A lysine on one of the target's strands stands out in this site, a positive charge on a surface rich in glutamate and aspartate. The target is the biotin carboxyl carrier protein subunit of acetyl-CoA carboxylase from Bacteroidota, and the binder is an antibody Fv. Every structure and outcome here is a model's prediction, and none has been tested by experiment.

Target sequence: MDQLIKAMGYADKKIQAFKELKAPMPGLILEIQVSEGQDIEEGDTLLILEAMKMENVIKAPGSGKVKRILLEKGAKVDKNEVIIEMA

Starting design: VH: EVKLVESGGGLVKPGGSLKLSCAASGFTLSKRMMSWVRQTADKRLEWVASIFTSGSEYYSGSVKGRFTISRDIARNILYLQMSSLRSEDTAMYYCARLENRPTDLGYWGQGTLVTVSA VL: DVVVTQTPLSLPVSLGDQASISCRSSQSLLDYFGTNDLEWYLQKPGQSPKLLIYKAKDRASGVPDRFSGSGSGTDFTLKISRVEAEDLGVYYCFQDMQVPFTFGGGTKLEIK

Predicted starting complex, target first:
Amino acid sequence: MDQLIKAMGYADKKIQAFKELKAPMPGLILEIQVSEGQDIEEGDTLLILEAMKMENVIKAPGSGKVKRILLEKGAKVDKNEVIIEMA
Amino acid sequence: EVKLVESGGGLVKPGGSLKLSCAASGFTLSKRMMSWVRQTADKRLEWVASIFTSGSEYYSGSVKGRFTISRDIARNILYLQMSSLRSEDTAMYYCARLENRPTDLGYWGQGTLVTVSA
Amino acid sequence: DVVVTQTPLSLPVSLGDQASISCRSSQSLLDYFGTNDLEWYLQKPGQSPKLLIYKAKDRASGVPDRFSGSGSGTDFTLKISRVEAEDLGVYYCFQDMQVPFTFGGGTKLEIK
Repeated sequence: MDQLIKAMGYADKKIQAFKELKAPMPGLILEIQVSEGQDIEEGDTLLILEAMKMENVIKAPGSGKVKRILLEKGAKVDKNEVIIEMA
Repeated sequence: EVKLVESGGGLVKPGGSLKLSCAASGFTLSKRMMSWVRQTADKRLEWVASIFTSGSEYYSGSVKGRFTISRDIARNILYLQMSSLRSEDTAMYYCARLENRPTDLGYWGQGTLVTVSA
Repeated sequence: DVVVTQTPLSLPVSLGDQASISCRSSQSLLDYFGTNDLEWYLQKPGQSPKLLIYKAKDRASGVPDRFSGSGSGTDFTLKISRVEAEDLGVYYCFQDMQVPFTFGGGTKLEIK
């Protein structure tokens, strides 16, 4: 009865994905878990950001396809600096 | 269908070594963060190690320097090489995919028992 | 390290009762996007842990609606509206916002 509707509603929710991943705080990029052109889903690990000696796991808030990765492992970032652009 | 099947557990003396394996099917493990989690006899759960898609390895403080997480990408197998084993390493060791996508939730294997005893 | 603390450690109930389990985190688990990185697991005797709730509030596939998660930031609650025999076991909260990932100490739900 409603399984298809749930799947379609669920897919619609994921289609409303973010356009950019911005650094939530200043830090050091320790890991980037995704590649340009990769399809990602809500909950996927995108990167690890070291801030104040803590290793913060940054997860995708929605789905989409990675267009560009603007910074790489080892880069220092400021708050709100764009790290990943979404297509 | 996702499956994670651990093997390689057993009885080992303190100071010894043991290598655990986790055969994955239903997904490509090198495209996901993969983890080992252990459970001691008192039922406490402890994250042991994770390997990220980049190949970078992260360890709990209790095992760092003694354990190595690794993978064989071609065979889709996750490993945990354990060295300098101590009695407190006695536990059920689970292979786990801890990431939760709404359409593809995390999954845990059945576990393999490691007993470290003199 | 983020410490997650469960209370109670043991929760005796009668079948049909409501049960409530608390998880408190030493640091906020609310991420930049407004999502809480807290999961709830149930481990039944002889089985591996199974996911009940992720993102603090979302039920995993196949989990009955008598299970509900609530809370945000540092204080989280798992409620079971009417305990059934199949609900007995040990419940764990878990955070994966920061390395090292950490589990609560567990809450044993048992018949009194």

Numbering runs sequentially along each chain and follows no antibody scheme. Binder residues are marked VH or VL.

The lysine is target K59, which forms salt bridges with VL D37 and VL D96. Nearby, CDR-L3 makes backbone hydrogen bonds with target E55 and V57. CDR-H2 lies against target E31, Q33, T45 and I48, while CDR-H3 faces an acidic loop containing target E41, E42 and D44. Each round makes an edit to the current lead, which at first is the starting design.

Round 1 tries VH T103W in CDR-H3, and the design ranks worse. The threonine forms a hydrogen bond with target E41. With tryptophan, the model cannot place the binder with confidence, so there are no new contacts to trust. A large ring may simply not fit where a small hydroxyl meets a carboxylate. Threonine stays.

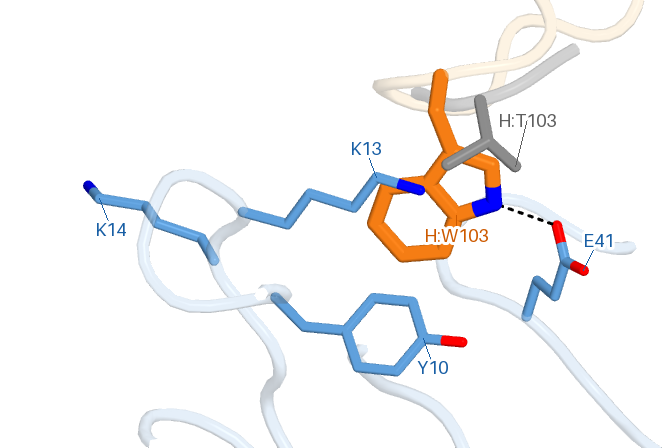
VH T103W near target Y10, K13, K14 and E41, with the old side chain in gray, the new one in orange and target residues in blue. Here and below, any dashes link polar atoms that lie close in one sampled model; the text counts only contacts that most of the models share.

Round 2 makes VH F52Y in CDR-H2, and predicted binding is unchanged. Both rings rest against target Q33, T45 and I48. The added hydroxyl finds no partner on the target, and VH S54 loses its hydrogen bond to target E31. The current lead keeps phenylalanine.

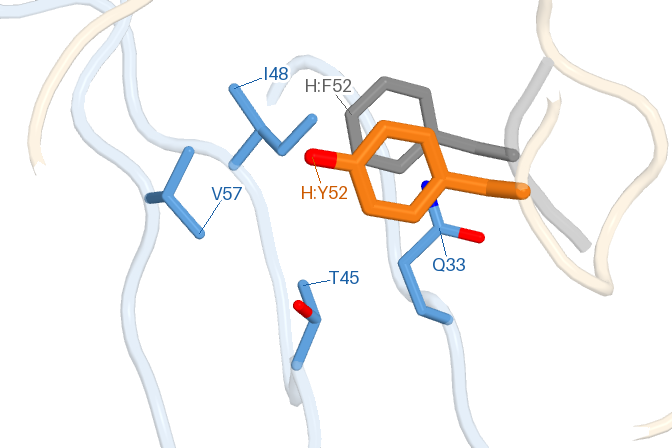
VH F52Y beside target Q33, T45, I48 and V57.

With VH N100K in CDR-H3, round 3 gives a better predicted binder. Asparagine and lysine alike only graze target E42 and G43, so direct contacts do not explain the gain. One possibility is that a positive charge suits this acidic loop, since electrostatic attraction can act without a close salt bridge. This design becomes the current lead.

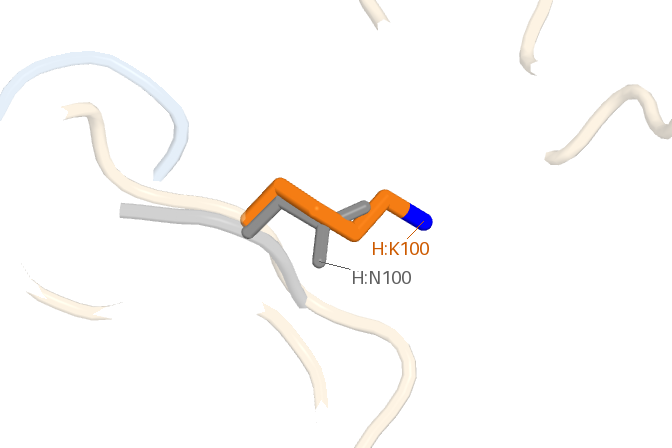
VH N100K, with no target residue close enough to be drawn.

Round 4 introduces VL Q98Y in CDR-L3, and predicted binding is improved. The glutamine lies against target M54 and hydrogen-bonds to target N56, whereas the tyrosine packs against both. A broad ring plausibly covers this surface better than a flexible amide does.

Elsewhere, VH Y58 picks up a hydrogen bond to target E31, a contact that comes and goes between models, and the VL D96 backbone gains one to target K59. The bonds from the VH T53 backbone to target Q33 and from VH S54 to target E31 drop out. The tyrosine is carried forward.

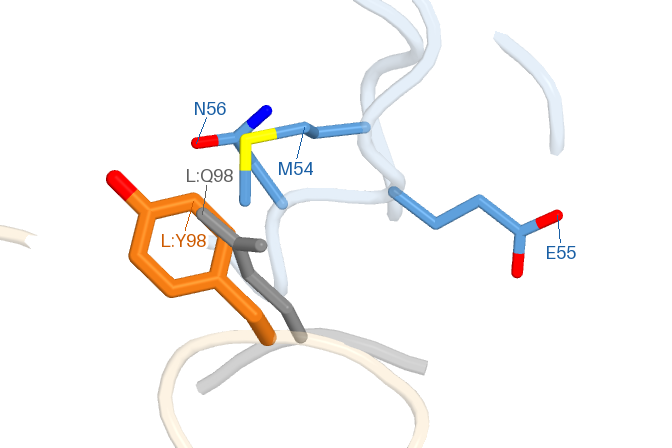
VL Q98Y beside target M54, E55 and N56.

VH S54E, the CDR-H2 edit of round 5, makes the design less likely to bind, by the model. In the current lead, the serine hydrogen-bonds to target Q33 through both backbone and side chain. Glutamate keeps a side-chain bond and packs against that glutamine, but it loses the backbone bond and brings a negative charge close to target E31. Repulsion is the likely cost, and serine stays.

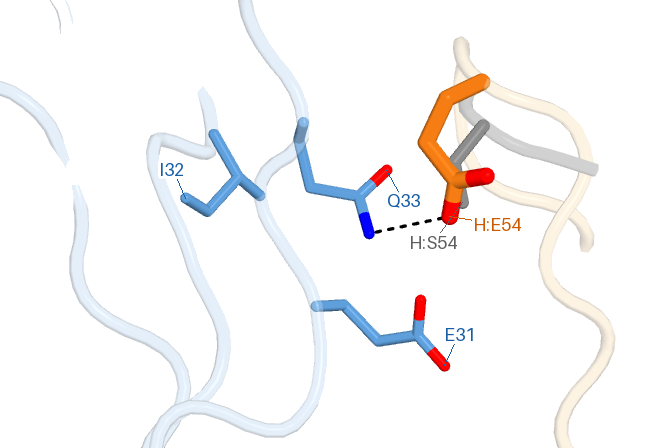
VH S54E beside target E31, I32 and Q33.

Round 6 returns to CDR-H3 with VH K100G, which ranks worse. The lysine's light touch on target E42 and G43 disappears. So do the VL D37 salt bridge and VL D96 backbone bond to target K59, along with the VH Y58 bond to target E31. Lysine has now outranked both asparagine and glycine, consistent with a useful charge, although glycine may also loosen the loop. Lysine is retained.

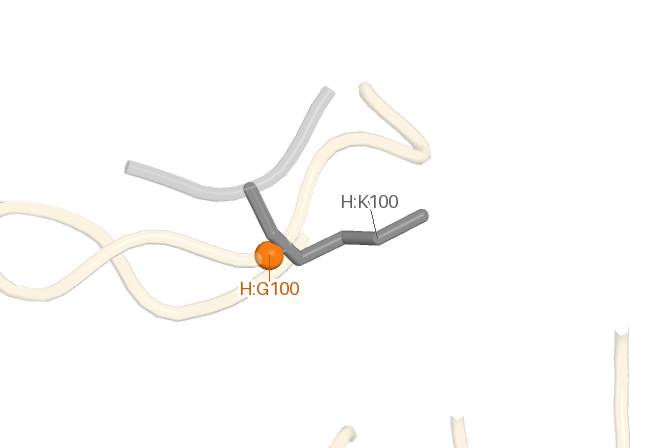
VH K100G, shown without target residues because none lies near enough.

In round 7, VL D37P in CDR-L1 yields a poorer predicted binder. The aspartate packs against target K59 and forms a salt bridge with it, while proline makes no lasting contact with the target. Losing the charge pair is a natural explanation, but proline also restricts the backbone, and this edit cannot separate the effects. Aspartate stays.

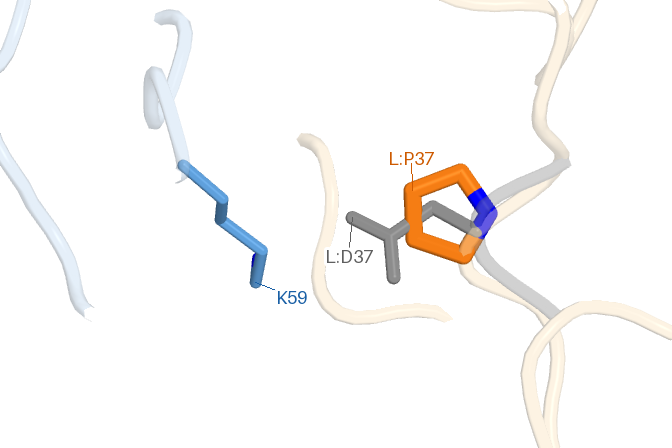
VL D37P next to target K59.

Round 8 tests VH T53L in CDR-H2, and the design ranks about the same. Threonine hydrogen-bonds to the backbone and side chain of target Q33. Leucine has no hydroxyl but still bonds to that residue through its own backbone, while VH Y58 loses its bond to target E31. The threonine hydroxyl appears dispensable, though the edit is not adopted.

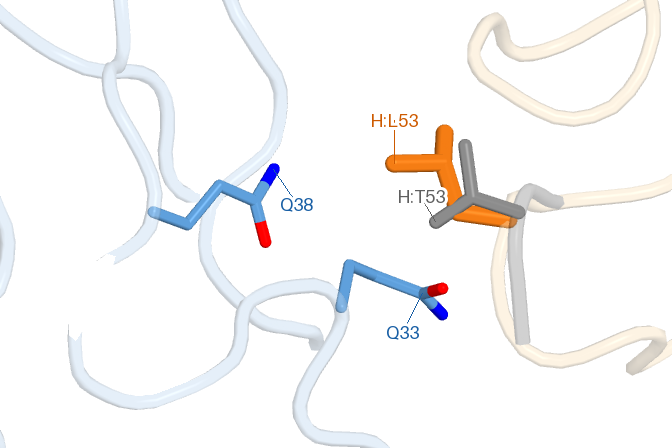
VH T53L near target Q33 and Q38, with the old binder laid onto the new pose.

Predicted binding is unchanged by VL D58N, the CDR-L2 edit of round 9. Neither aspartate nor asparagine makes a steady contact with the target, which probably explains why removing the charge matters little. The current lead stands.

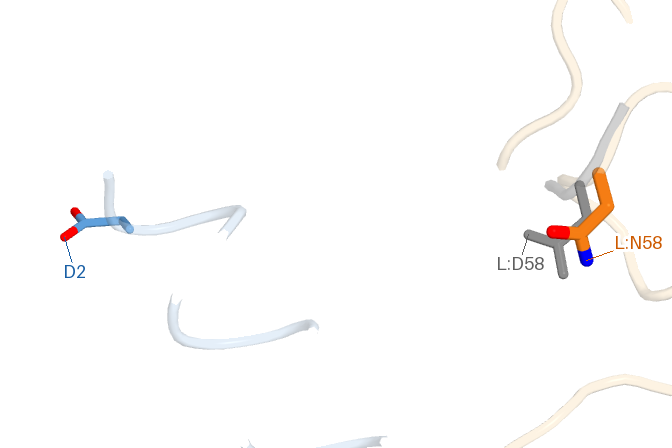
VL D58N with target D2.

Round 10 tries VH F52I, and predicted binding is reduced. Phenylalanine spans target Q33, T45 and I48. Isoleucine touches target E31 and Q33 but no longer reaches the other residues. VH T53 now packs against target Q33, VH S54 trades its bonds to that glutamine for one to target E31, and the VL D96 backbone bond to target K59 is lost.

Since tyrosine is tolerated here and isoleucine is not, the position seems to need the reach and flat face of an aromatic ring. Phenylalanine stays.

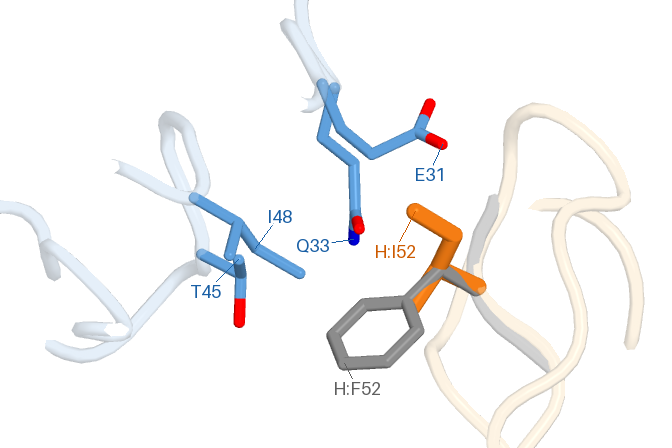
VH F52I beside target E31, Q33, T45 and I48.

VL Y98F, in round 11, gives an equally good predicted binder. Phenylalanine covers target M54 and N56 just as tyrosine does. This suggests that the gain over glutamine comes from the ring, with little help from the hydroxyl. Tyrosine remains in the current lead.

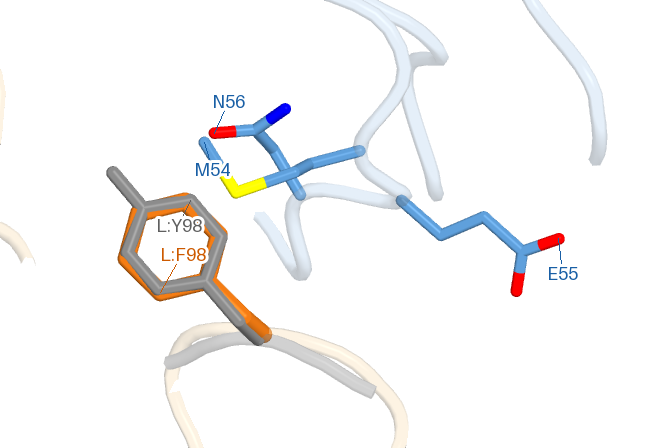
VL Y98F beside target M54, E55 and N56.

Round 12 makes VL Y32I in CDR-L1, and the ranking holds level. Both side chains lie against target P24. Unlike VH F52, this aromatic residue can give way to isoleucine, perhaps because a modest nonpolar surface is enough to meet the proline. The edit is not carried forward.

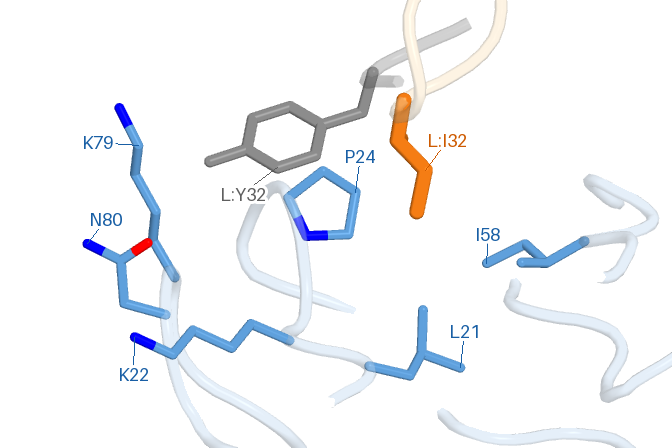
VL Y32I among target L21, K22, P24, I58, K79 and N80.

After VH Y58F in CDR-H2, round 13's design is about as likely to bind, by the model. Tyrosine packs against target E31 and I48 and hydrogen-bonds to the glutamate. Phenylalanine gives up that bond, keeps the packing and also touches target E55. The bond therefore seems to add little, or the extra packing offsets its loss. Tyrosine is kept.

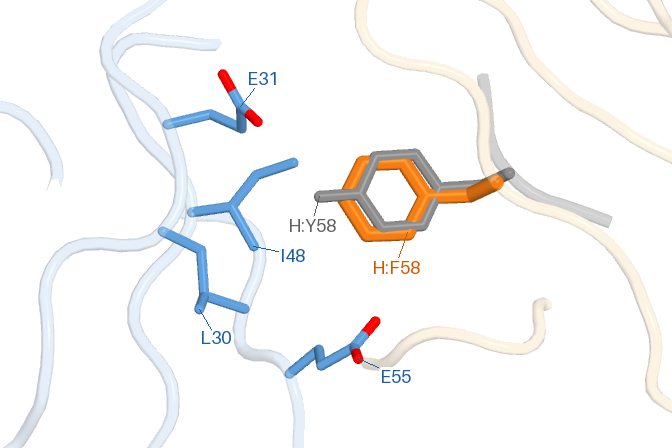
VH Y58F beside target L30, E31, I48 and E55.

Round 14 tests VL D58H, and predicted binding is unchanged. Histidine, like aspartate and asparagine, has no stable contact with the target. The distant bond from VH Y58 to target E31 drops out without evident cost. This VL position appears to lie outside the working interface, and aspartate stays.

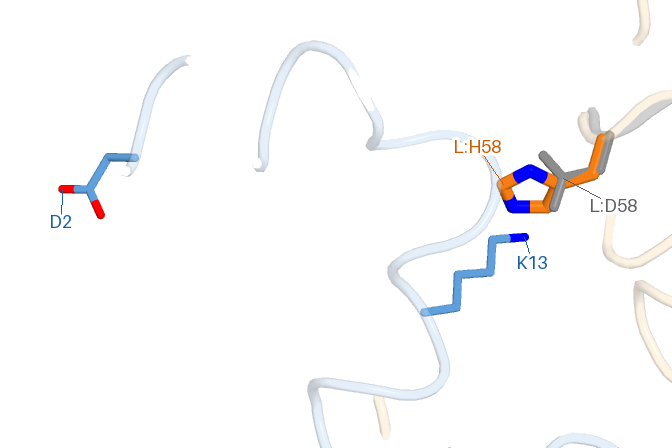
VL D58H with target D2 and K13.

In round 15, VH R101N in CDR-H3 ranks worse. Arginine packs against target E41 and forms salt bridges with target E41 and D44. Asparagine keeps the packing and hydrogen-bonds to the aspartate, but it cannot balance either charge.

VH R32 gains a salt bridge to target D44 and VH S54 a hydrogen bond to target E31. However, VH D104 now sits near the like charge of target E41, and the VL D96 backbone bond to target K59 is lost. The acidic loop seems best served by a long, positive side chain here, and arginine stays.

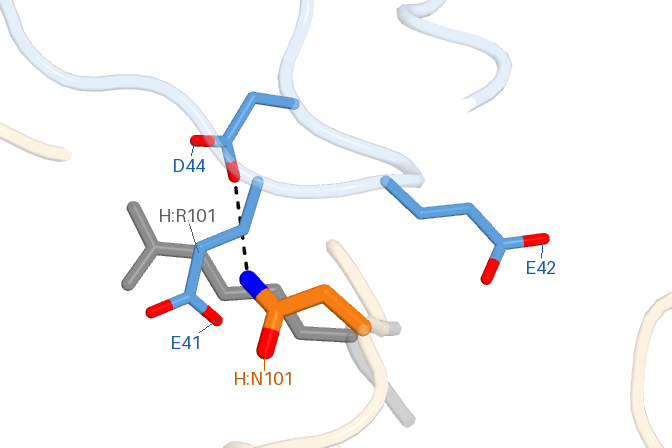
VH R101N facing target E41, E42 and D44.

Round 16 brings VL Y32F, which ranks about the same. The ring still rests on target P24. Tyrosine, isoleucine and phenylalanine perform alike, supporting the idea that nonpolar contact is sufficient here. The current lead is unaltered.

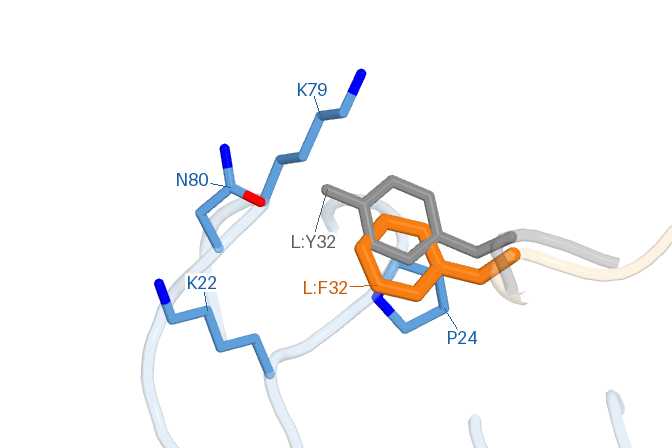
VL Y32F near target K22, P24, K79 and N80.

With VL V99L in CDR-L3, round 17 makes the design more likely to bind, by the model. Valine's contact is a backbone-to-backbone hydrogen bond with target E55. Leucine preserves it and also packs against target E55 and V57. The longer side chain appears to reach strand surface that valine leaves uncovered, and this design becomes the current lead.

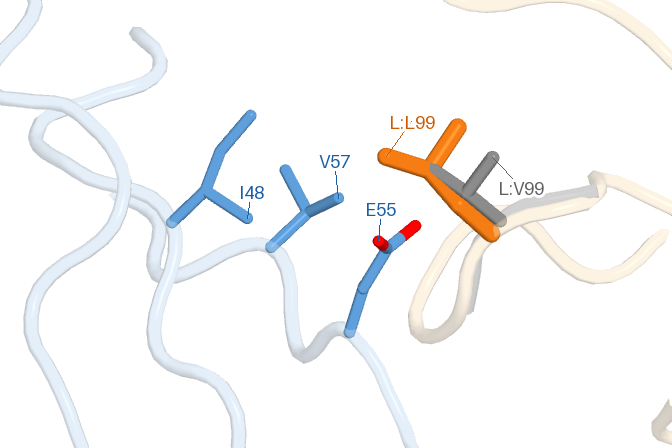
VL V99L beside target I48, E55 and V57.

The best design overall carries VH N100K + VL Q98Y + VL V99L. It ranks far better than the starting design, and the model is confident in its interface.

Final design: VH: EVKLVESGGGLVKPGGSLKLSCAASGFTLSKRMMSWVRQTADKRLEWVASIFTSGSEYYSGSVKGRFTISRDIARNILYLQMSSLRSEDTAMYYCARLEKRPTDLGYWGQGTLVTVSA VL: DVVVTQTPLSLPVSLGDQASISCRSSQSLLDYFGTNDLEWYLQKPGQSPKLLIYKAKDRASGVPDRFSGSGSGTDFTLKISRVEAEDLGVYYCFQDMYLPFTFGGGTKLEIK

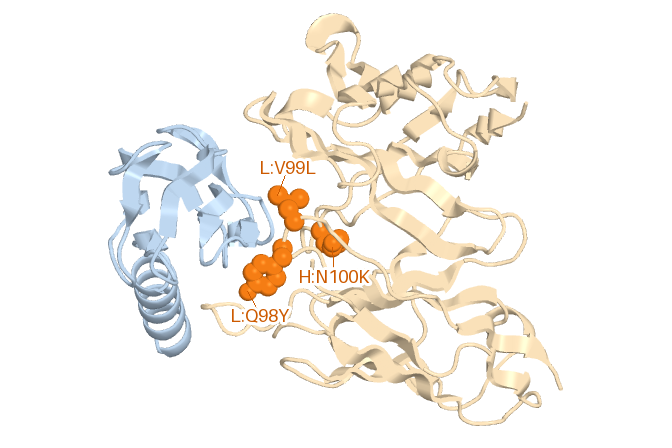
The whole final complex, with the target in pale blue, the binder in pale orange and the side chains that differ from the start as orange spheres.

The predictions favor a binder that answers this target's charges and covers its exposed strands. At the acidic loop of target E41, E42 and D44, they favor arginine at VH 101, lysine at VH 100 and a small polar threonine at VH 103. VL K55 also pairs with target E42, although no round tests it. Target K59 calls for the opposite charge, supplied by VL D37 and the likewise untested VL D96.

Along the strand from target M54 to V57, the predictions favor an aromatic ring at VL 98 and leucine at VL 99, with the backbone hydrogen bonds of CDR-L3 preserved. The patch of target Q33, T45 and I48 is best covered by an aromatic ring at VH 52, with a neutral serine at VH 54. There is more freedom at VH 53, VL 32 and VL 58, and VH 58 accepts either ring tried.

The changes to avoid, by these predictions, are a negative charge beside target E31, loss of the positive side chains in CDR-H3, tryptophan at VH 103, proline at VL 37 and a shorter, branched side chain in place of the ring at VH 52.